This target presents a mostly greasy edge with polar interruptions. Exposed strands offer aliphatic side chains and unpaired backbone groups, a neighbouring loop adds a lysine and prolines, and a strand further along carries an arginine. A binder has to cover the grease, pair with the open backbone and answer the positive charge, all in one pose.

The target is a TNT domain-containing protein from Rhodospirillales: MRIRSLLTAAALAVFGLSLPAGPARAECRDVDVRPDISSRWKDGQGNLRWPTHEWSTEITVTVILTPGMVIDRFGCDKGKQFNPQGTAYASRALPYVCSAAPYSSYRVVKPLVAWSGRAAPWFDQKGGAPQFRTSVTAAELVADGTLERVEAGRPSCG
The starting binder is a minibinder of 86 residues: PIIIFLVFNGKDEEKTEKKLSELLKELGSKEKEEFIIPPPPKDASPEEKKKFLEELKKVLLEKFGEEYKETIEKIIKEVEEILEEQ

Modelled complex:
Amino acid sequence: MRIRSLLTAAALAVFGLSLPAGPARAECRDVDVRPDISSRWKDGQGNLRWPTHEWSTEITVTVILTPGMVIDRFGCDKGKQFNPQGTAYASRALPYVCSAAPYSSYRVVKPLVAWSGRAAPWFDQKGGAPQFRTSVTAAELVADGTLERVEAGRPSCG
Amino acid sequence: PIIIFLVFNGKDEEKTEKKLSELLKELGSKEKEEFIIPPPPKDASPEEKKKFLEELKKVLLEKFGEEYKETIEKIIKEVEEILEEQ
């Protein structure tokens, strides 16, 4: 719709540029979403409105995750958002049916730059958990050896 | 543990510092103050940014060792890009 328009000056040079995965719509299309998510979190076509620069309620900081740390993710491996392993599901502010969502844990193998902050309330979920965001996807981080998949306990769905 | 350096995204420094401290405690990063390297100000000169990057590289090499030298050099370039975007 917009984003790629050269006529959209505010989005063009500074904040409109995004990686191929896109910030809001492309992350994990095949993962079951809760059917009763409020319309405030949907666009006019019924697609989920994912948070962009408003993903954190507080500050964001640049961090470097150290080798040996374990982080996890619900959803597919095309996303860039992680939590400390075992973070309670509702505090992640995710739209998925928790019991049906894919779950993966990763050990950090090489020092990894990320942004961190607390997940904003979103998708009718309270949020508040520490979140890490990376510049590339989980799949890319595994492929380049920065992360490796490990088995770790799946958090309860509540 | 997490190695953390600060990049503020707000102007209320006192409130931001308190929220940052609370976040760091929850992340279980209560190692030492030496994990936190203050970022340069947004309007830092190129020379000030260069000094920050050199100090960061020294800290990362001391912390992780030479086996991560190539990864650390990539991290320094990544941080440099983050600083330039501010």

Every structure and every effect on binding described here comes from a prediction model, not from a laboratory experiment. Whether any of these designs really binds is unknown.

In the starting model, the binder's first strand runs beside the target's strand V61 to L65. Its I3 and F5 pair through their backbones with the target's I64 and T62. Helix 1 lies near the target's I59, R118 and P130, with the binder's E26 forming a salt bridge to R118. Helices 2 and 3 bring F64, Y68 and I75 to the target's I64 and its P111 loop. Each mutant below is compared with the current lead, which at first is this starting design.

Q: I3 sits in the binder's first strand, facing the target's strand. What does the mutation I3F do?

A: It is predicted to be harmless: the mutant ranks about level with the current lead, which stays as it is. I3 pairs backbone to backbone with the target's I64 and rests against T66. In the mutant the pose shifts, and F3 makes only marginal contact with V63, I64 and T66. The binder's K19 also loses its contact with the target's E58. A larger greasy ring seems to bring no extra grip here, though the thinner contacts do not explain why the ranking holds.

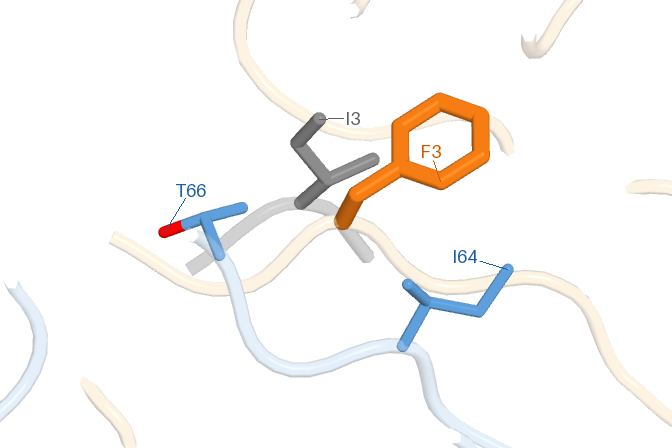
I3F in close-up, with the old side chain gray, the new one orange and the target's I64 and T66 blue. The close-ups each come from a single predicted structure, whose polar contacts are dashed; the text counts only contacts that most of the models share.

Q: Y68 lies in the loop before helix 3, against the target's P111 loop. What happens with Y68W?

A: The mutant ranks worse, so the current lead is kept. Y68 covers the target's P67, K110 and P111, and its side chain hydrogen-bonds to the backbone of V109. W68 still covers K110 and P111 but loses P67 and the hydrogen bond. Elsewhere, the binder's E78 drops its contact with V113, while E22 gains a backbone hydrogen bond to R118. Tryptophan's greater bulk may simply suit this spot less well.

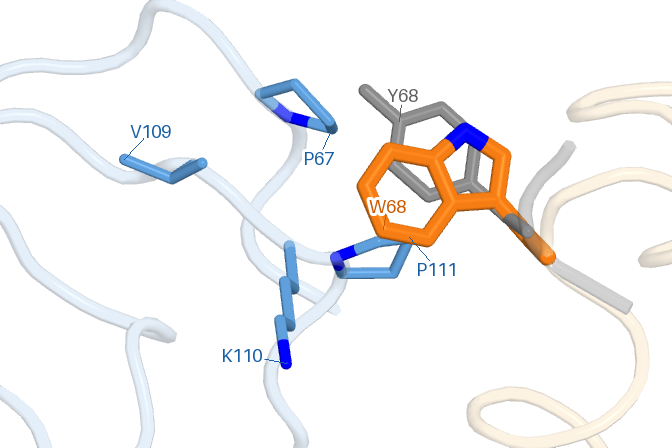
Y68W in close-up, with the target's P67, V109, K110 and P111.

Q: I75 is on helix 3, turned towards a greasy part of the target. What is the effect of I75Y?

A: It is predicted to be strongly harmful, and the current lead stays. I75 nestles among the target's I64, P111 and V113. With Y75 the model no longer settles on a placement it can trust, so no new contacts can be read. A likely reason is that tyrosine brings both extra size and a polar hydroxyl to a place filled by a compact aliphatic side chain.

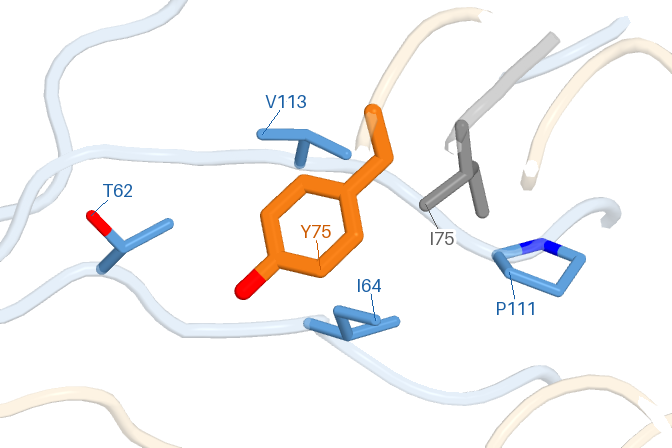
I75Y in close-up, with the target's T62, I64, P111 and V113.

Q: K19 is on helix 1, beside the target's E58 and I59. What does K19Y do?

A: This mutant is superior by the score and becomes the current lead. K19 touches only E58 and I59. After a shift in pose, Y19 lies against the target's V61, S116, G117 and R118, and its side chain hydrogen-bonds to S116 and to the backbone of G117. The binder's L6 and F8 now meet T62, and E22 forms a salt bridge with R118. In exchange, T16 loses I59, and L27 loses P130 and F132. Tyrosine probably suits this mixed surface because it joins a broad ring to a polar hydroxyl.

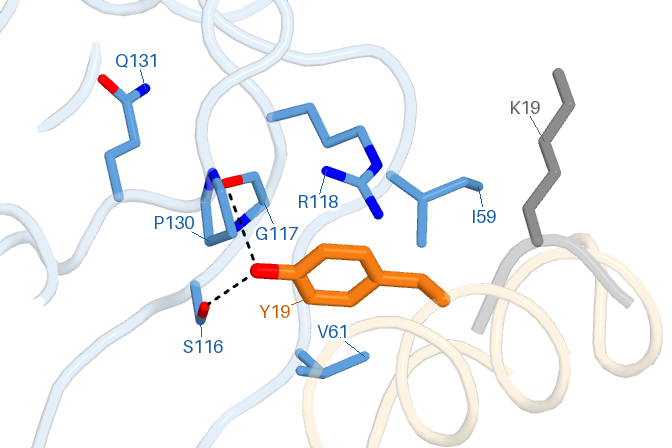
K19Y in close-up, with the target's I59, V61, S116, G117, R118, P130 and Q131.

Q: N9 lies in the loop after the first strand, and E85 near the end of helix 3. What does the double mutant N9E/E85S do?

A: It ranks about the same, so the Y19 design remains the current lead. Neither residue has a lasting contact with the target before or after the change, although the pose shifts. With both positions off the interface, a small effect is unsurprising.

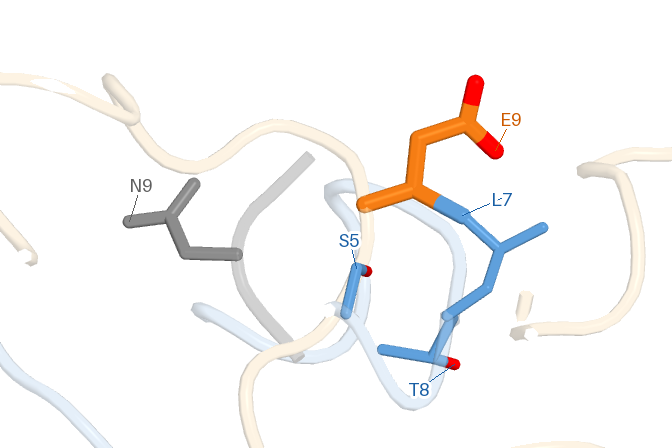
N9E in close-up, with the old binder laid onto the new pose and the target's S5, L7 and T8.

Q: I4 is in the first strand and T16 on helix 1. How does I4V/T16I fare?

A: By the score it is neither superior nor inferior, and the current lead is unchanged. In that lead, I4 is the residue whose backbone pairs with the target's I64, and its side chain rests there too. V4 only grazes I64 and T66. T16 touches V61, whereas I16 reaches both I59 and V61. The binder's F64 gains I64 as I2 loses T66. Contact lost at the strand may be offset on the helix, but the paired test cannot separate the two mutations.

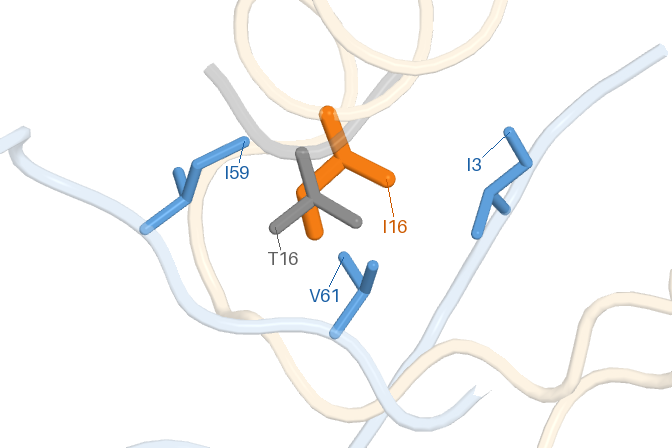
T16I in close-up, with the old binder laid onto the new pose and the target's I3, I59 and V61.

Q: D12 is in the loop before helix 1, and E78 on helix 3. What does D12I/E78A do?

A: The mutant is inferior by the score and is not carried forward. D12 has only a faint contact with the target's I59, and I12 has none that lasts. E78 lies against V113 and hydrogen-bonds to S135, while A78 keeps neither contact. The binder's I3 picks up L65 as the pose shifts. Alanine is too short to replace glutamate's reach, which may matter, but the mutations came together and the blame cannot be assigned.

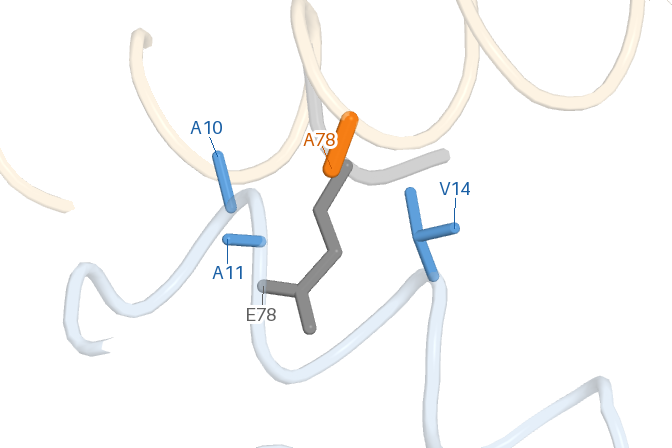
E78A in close-up, with the old binder laid onto the new pose and the target's A10, A11 and V14.

Q: S21 is on helix 1, with no lasting contact to the target. What does S21A do?

A: It is predicted to be harmless, ranking level with the current lead, which stays. A21 makes no lasting contact either. The pose shifts and the binder's I2 loses T66, without a visible cost. Trading one small side chain for another away from the target would be expected to matter little.

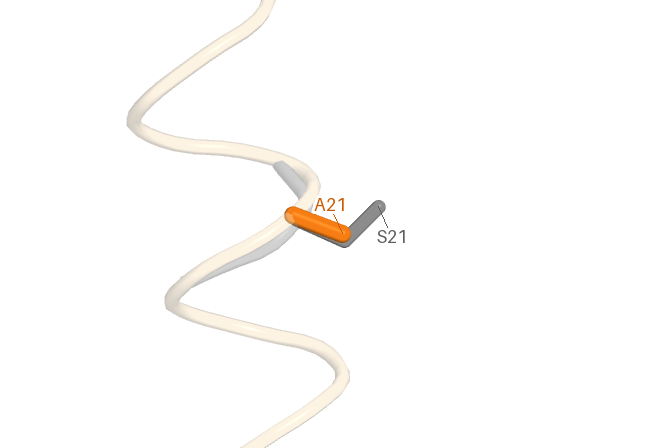
S21A in close-up, with no target residue near enough to be drawn.

Q: E26 is on helix 1 and forms a salt bridge with the target's R118. What happens with E26Y?

A: The mutant ranks about the same, and the current lead is retained. The salt bridge goes, but Y26 lies against the target's P84, T87 and P130 and hydrogen-bonds to T87. The binder's I2 loses T66 in the shifted pose. The new aromatic and polar contacts may make up for the lost charge pairing.

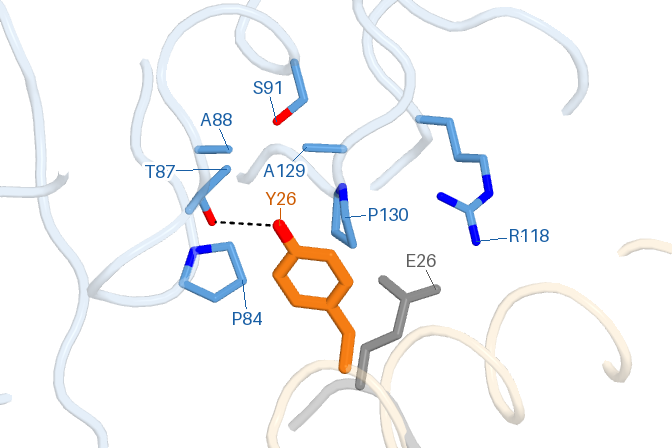
E26Y in close-up, with the target's P84, T87, A88, S91, R118, A129 and P130.

Q: F8 ends the first strand's stretch, and Y68 sits by the P111 loop. What does F8S/Y68M do?

A: It is predicted to be harmless, with no change of lead. F8 rests on the target's T62, while S8 comes only slightly near T60. Y68 gives up its hydrogen bond to the backbone of V109, and M68 has just faint contact with V109 and P111. The binder's T71 also loses P111. These losses would suggest a penalty that the ranking does not show. Losing the Y68 hydrogen bond therefore need not be costly by itself, though F8S may be masking an effect.

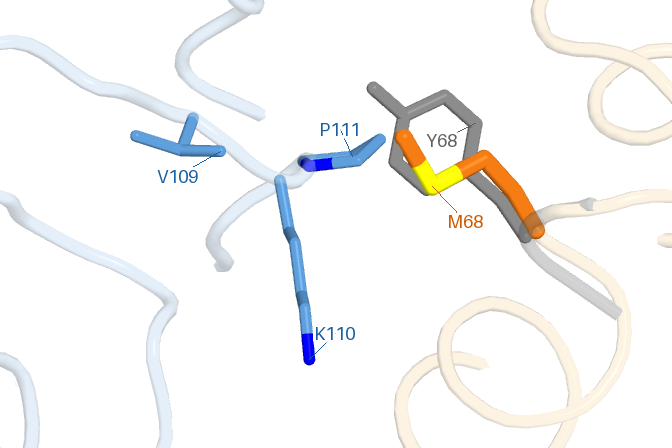
Y68M in close-up, with the old binder laid onto the new pose and the target's V109, K110 and P111.

Q: What does N9D do, placing a negative charge in the loop after the first strand?

A: The mutant ranks on a par with the current lead, which is kept. Like N9, D9 has no lasting contact with the target, and the pose shifts. The added charge probably has no close partner to help or hurt it.

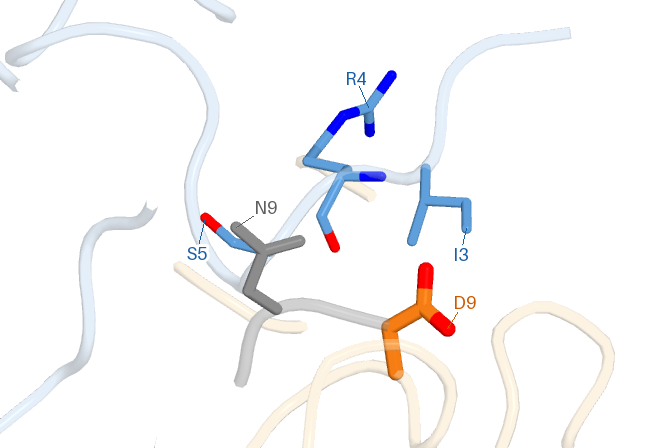
N9D in close-up, with the old binder laid onto the new pose and the target's I3, R4 and S5.

Q: I3 is in the first strand and I82 near the end of helix 3. What does I3A/I82M do?

A: By the score there is no real difference, so the lead stays put. I3 leans on the target's M69, while A3 has only slight contact with I64 and T66. I82 touches W115, and M82 touches both L12 and W115. The binder's F64 gains I64, and L6 loses T62. Methionine's longer side chain may compensate for the shortened one at position 3, but the pair leaves this open.

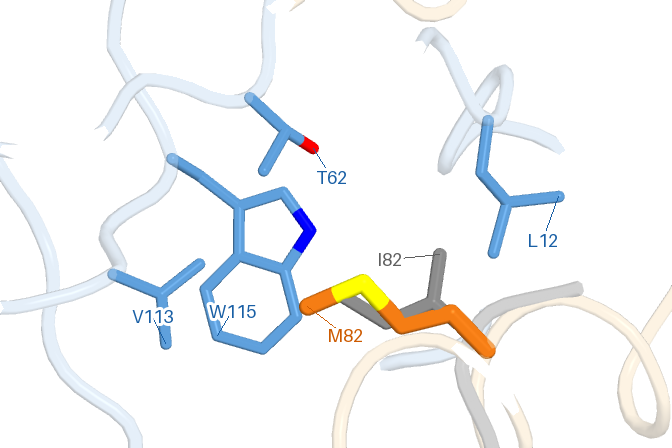
I82M in close-up, with the old binder laid onto the new pose and the target's L12, T62, V113 and W115.

Q: P38 is in the binder's second strand, without lasting contact, and I82 is on helix 3. What does P38E/I82E do?

A: This mutant ranks better and becomes the current lead, carrying Y19, E38 and E82. E38 comes only marginally near the target's R2. I82 gives up W115, and E82 hydrogen-bonds to T62 instead. In the shifted pose, the binder's K11 hydrogen-bonds to the backbone of T60, and E22 lies against R118. Polar side chains may suit these spots, but the gain belongs to the pair, not to either mutation alone.

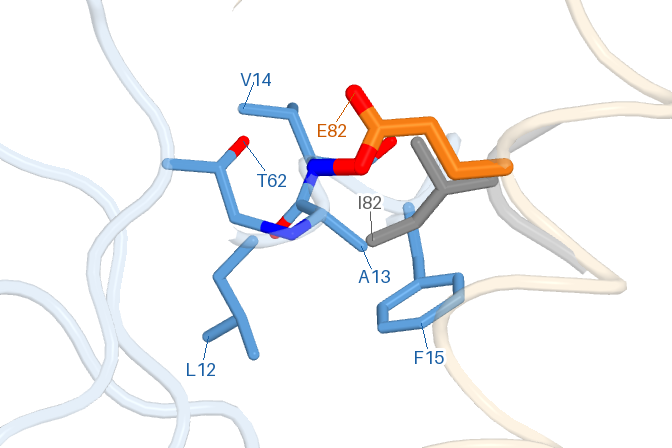
I82E in close-up, with the old binder laid onto the new pose and the target's L12, A13, V14, F15 and T62.

Q: I2 is near the start of the chain, and D12 is in the loop before helix 1. What does I2L/D12N do?

A: It ranks worse, and the current lead is kept. I2 hydrogen-bonds through its backbone to the target's T66 and also rests its side chain there. L2 keeps the hydrogen bond but loses the side-chain contact. D12's faint contact with I59 disappears too. The binder's N9 pairs with A13, while K11 loses T60 and E22 loses its packing against R118. Leucine's different shape may fit T66 less well, although D12N could share the blame.

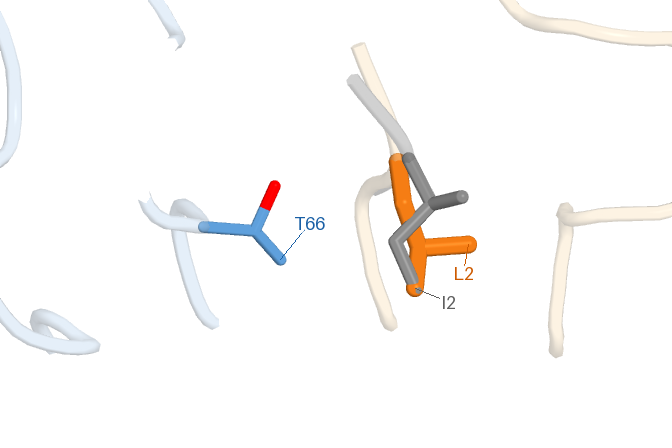
I2L in close-up, with the target's T66.

Q: What does Y68P do in the loop facing the target's P111?

A: It is predicted to be severely harmful, so the current lead stands. Y68 covers P67, K110 and P111 and hydrogen-bonds to the backbone of V109. P68 keeps no lasting contact, and the binder's E22 moves off R118 as the pose shifts. Proline is small and rigid, so it probably can neither fill the space nor let the loop sit as before.

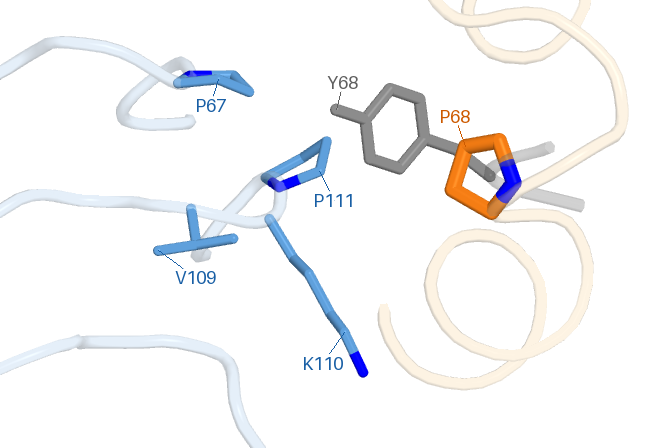
Y68P in close-up, with the target's P67, V109, K110 and P111.

Q: What does I2V do, trimming the side chain beside the target's T66?

A: The mutant is inferior by the score and is set aside. V2 keeps the backbone hydrogen bond to T66 but not the side-chain contact. The binder's F64 gains I64, while K11 loses its hydrogen bond to T60 and E22 its packing against R118. Valine's smaller size plausibly leaves T66 less well covered.

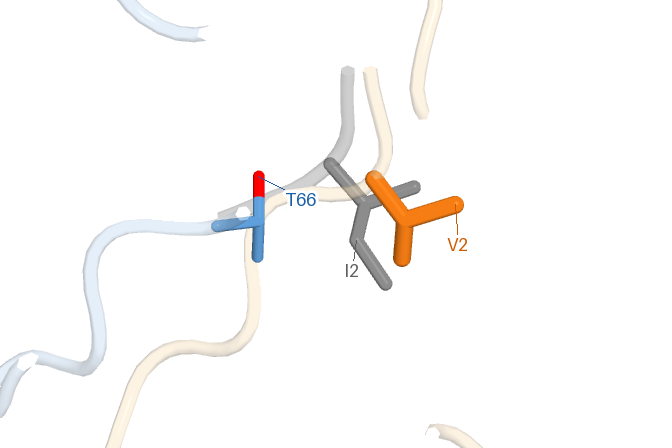
I2V in close-up, with the target's T66.

Q: F5 is in the first strand, against the target's V63. What does F5Y do?

A: It is predicted to be harmful, and the current lead remains. Y5 still rests on V63, so the direct contact does not explain the drop. The binder's T16 gains V61 and F64 gains I64, but I2 loses T66, K11 loses T60 and E22 loses its packing against R118. The added hydroxyl may be unwelcome beside an aliphatic side chain.

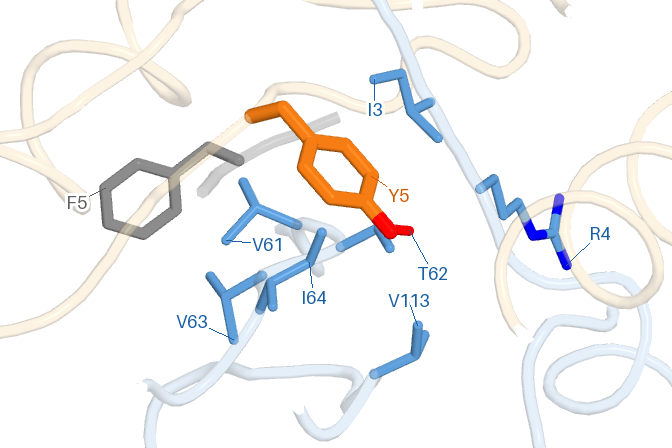
F5Y in close-up, with the target's I3, R4, V61, T62, V63, I64 and V113.

Q: T71 is on helix 3, against the target's P111. What does T71I do?

A: The mutant ranks far worse and is not carried forward. T71 rests on P111, while I71 scarcely meets it in a shifted pose. Isoleucine's larger, wholly greasy side chain may sit poorly here, but one weakened contact does not account for so large a drop.

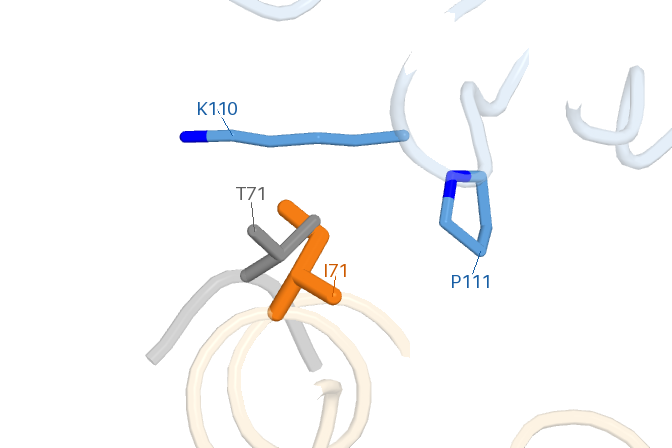
T71I in close-up, with the target's K110 and P111.

The best design overall is therefore the starting binder with K19Y, P38E and I82E. It ranks far better than the start, and its predicted interface is confident.

The final binder: PIIIFLVFNGKDEEKTEKYLSELLKELGSKEKEEFIIEPPPKDASPEEKKKFLEELKKVLLEKFGEEYKETIEKIIKEVEEELEEQ

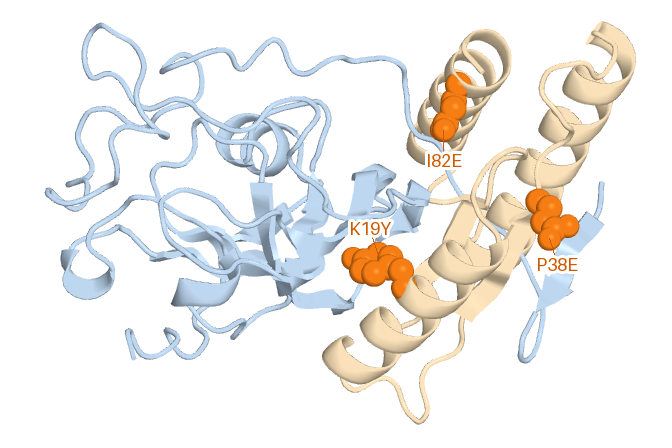
The whole final complex, with the target pale blue, the binder pale orange and the side chains that differ from the start as orange spheres.

Q: What does this target want from a binder?

A: The predictions favor a greasy first strand whose backbone pairs with the target's T62 and I64. Isoleucine at binder position 2 is preferred over valine, and probably over leucine, which was tried only alongside D12N. Phenylalanine is preferred over tyrosine at position 5. Position 3 looks more forgiving.

On helix 1, they favor tyrosine at position 19, where it meets V61, S116, G117 and R118. Glutamates at 22 and 26 answer R118 in the final model, though tyrosine at 26 ranks equally well. On helix 3, they favor isoleucine at 75 against I64, P111 and V113, and threonine at 71. At 68, tyrosine is the safe choice: tryptophan ranks worse and proline far worse, while methionine is tolerated alongside F8S. Glutamate at 82 is promising, but only as tested with E38.

What to avoid is bulk or a hydroxyl at 75, proline at 68 and isoleucine at 71. Positions 9 and 21, which lack lasting contacts, offer little to gain from the changes tried.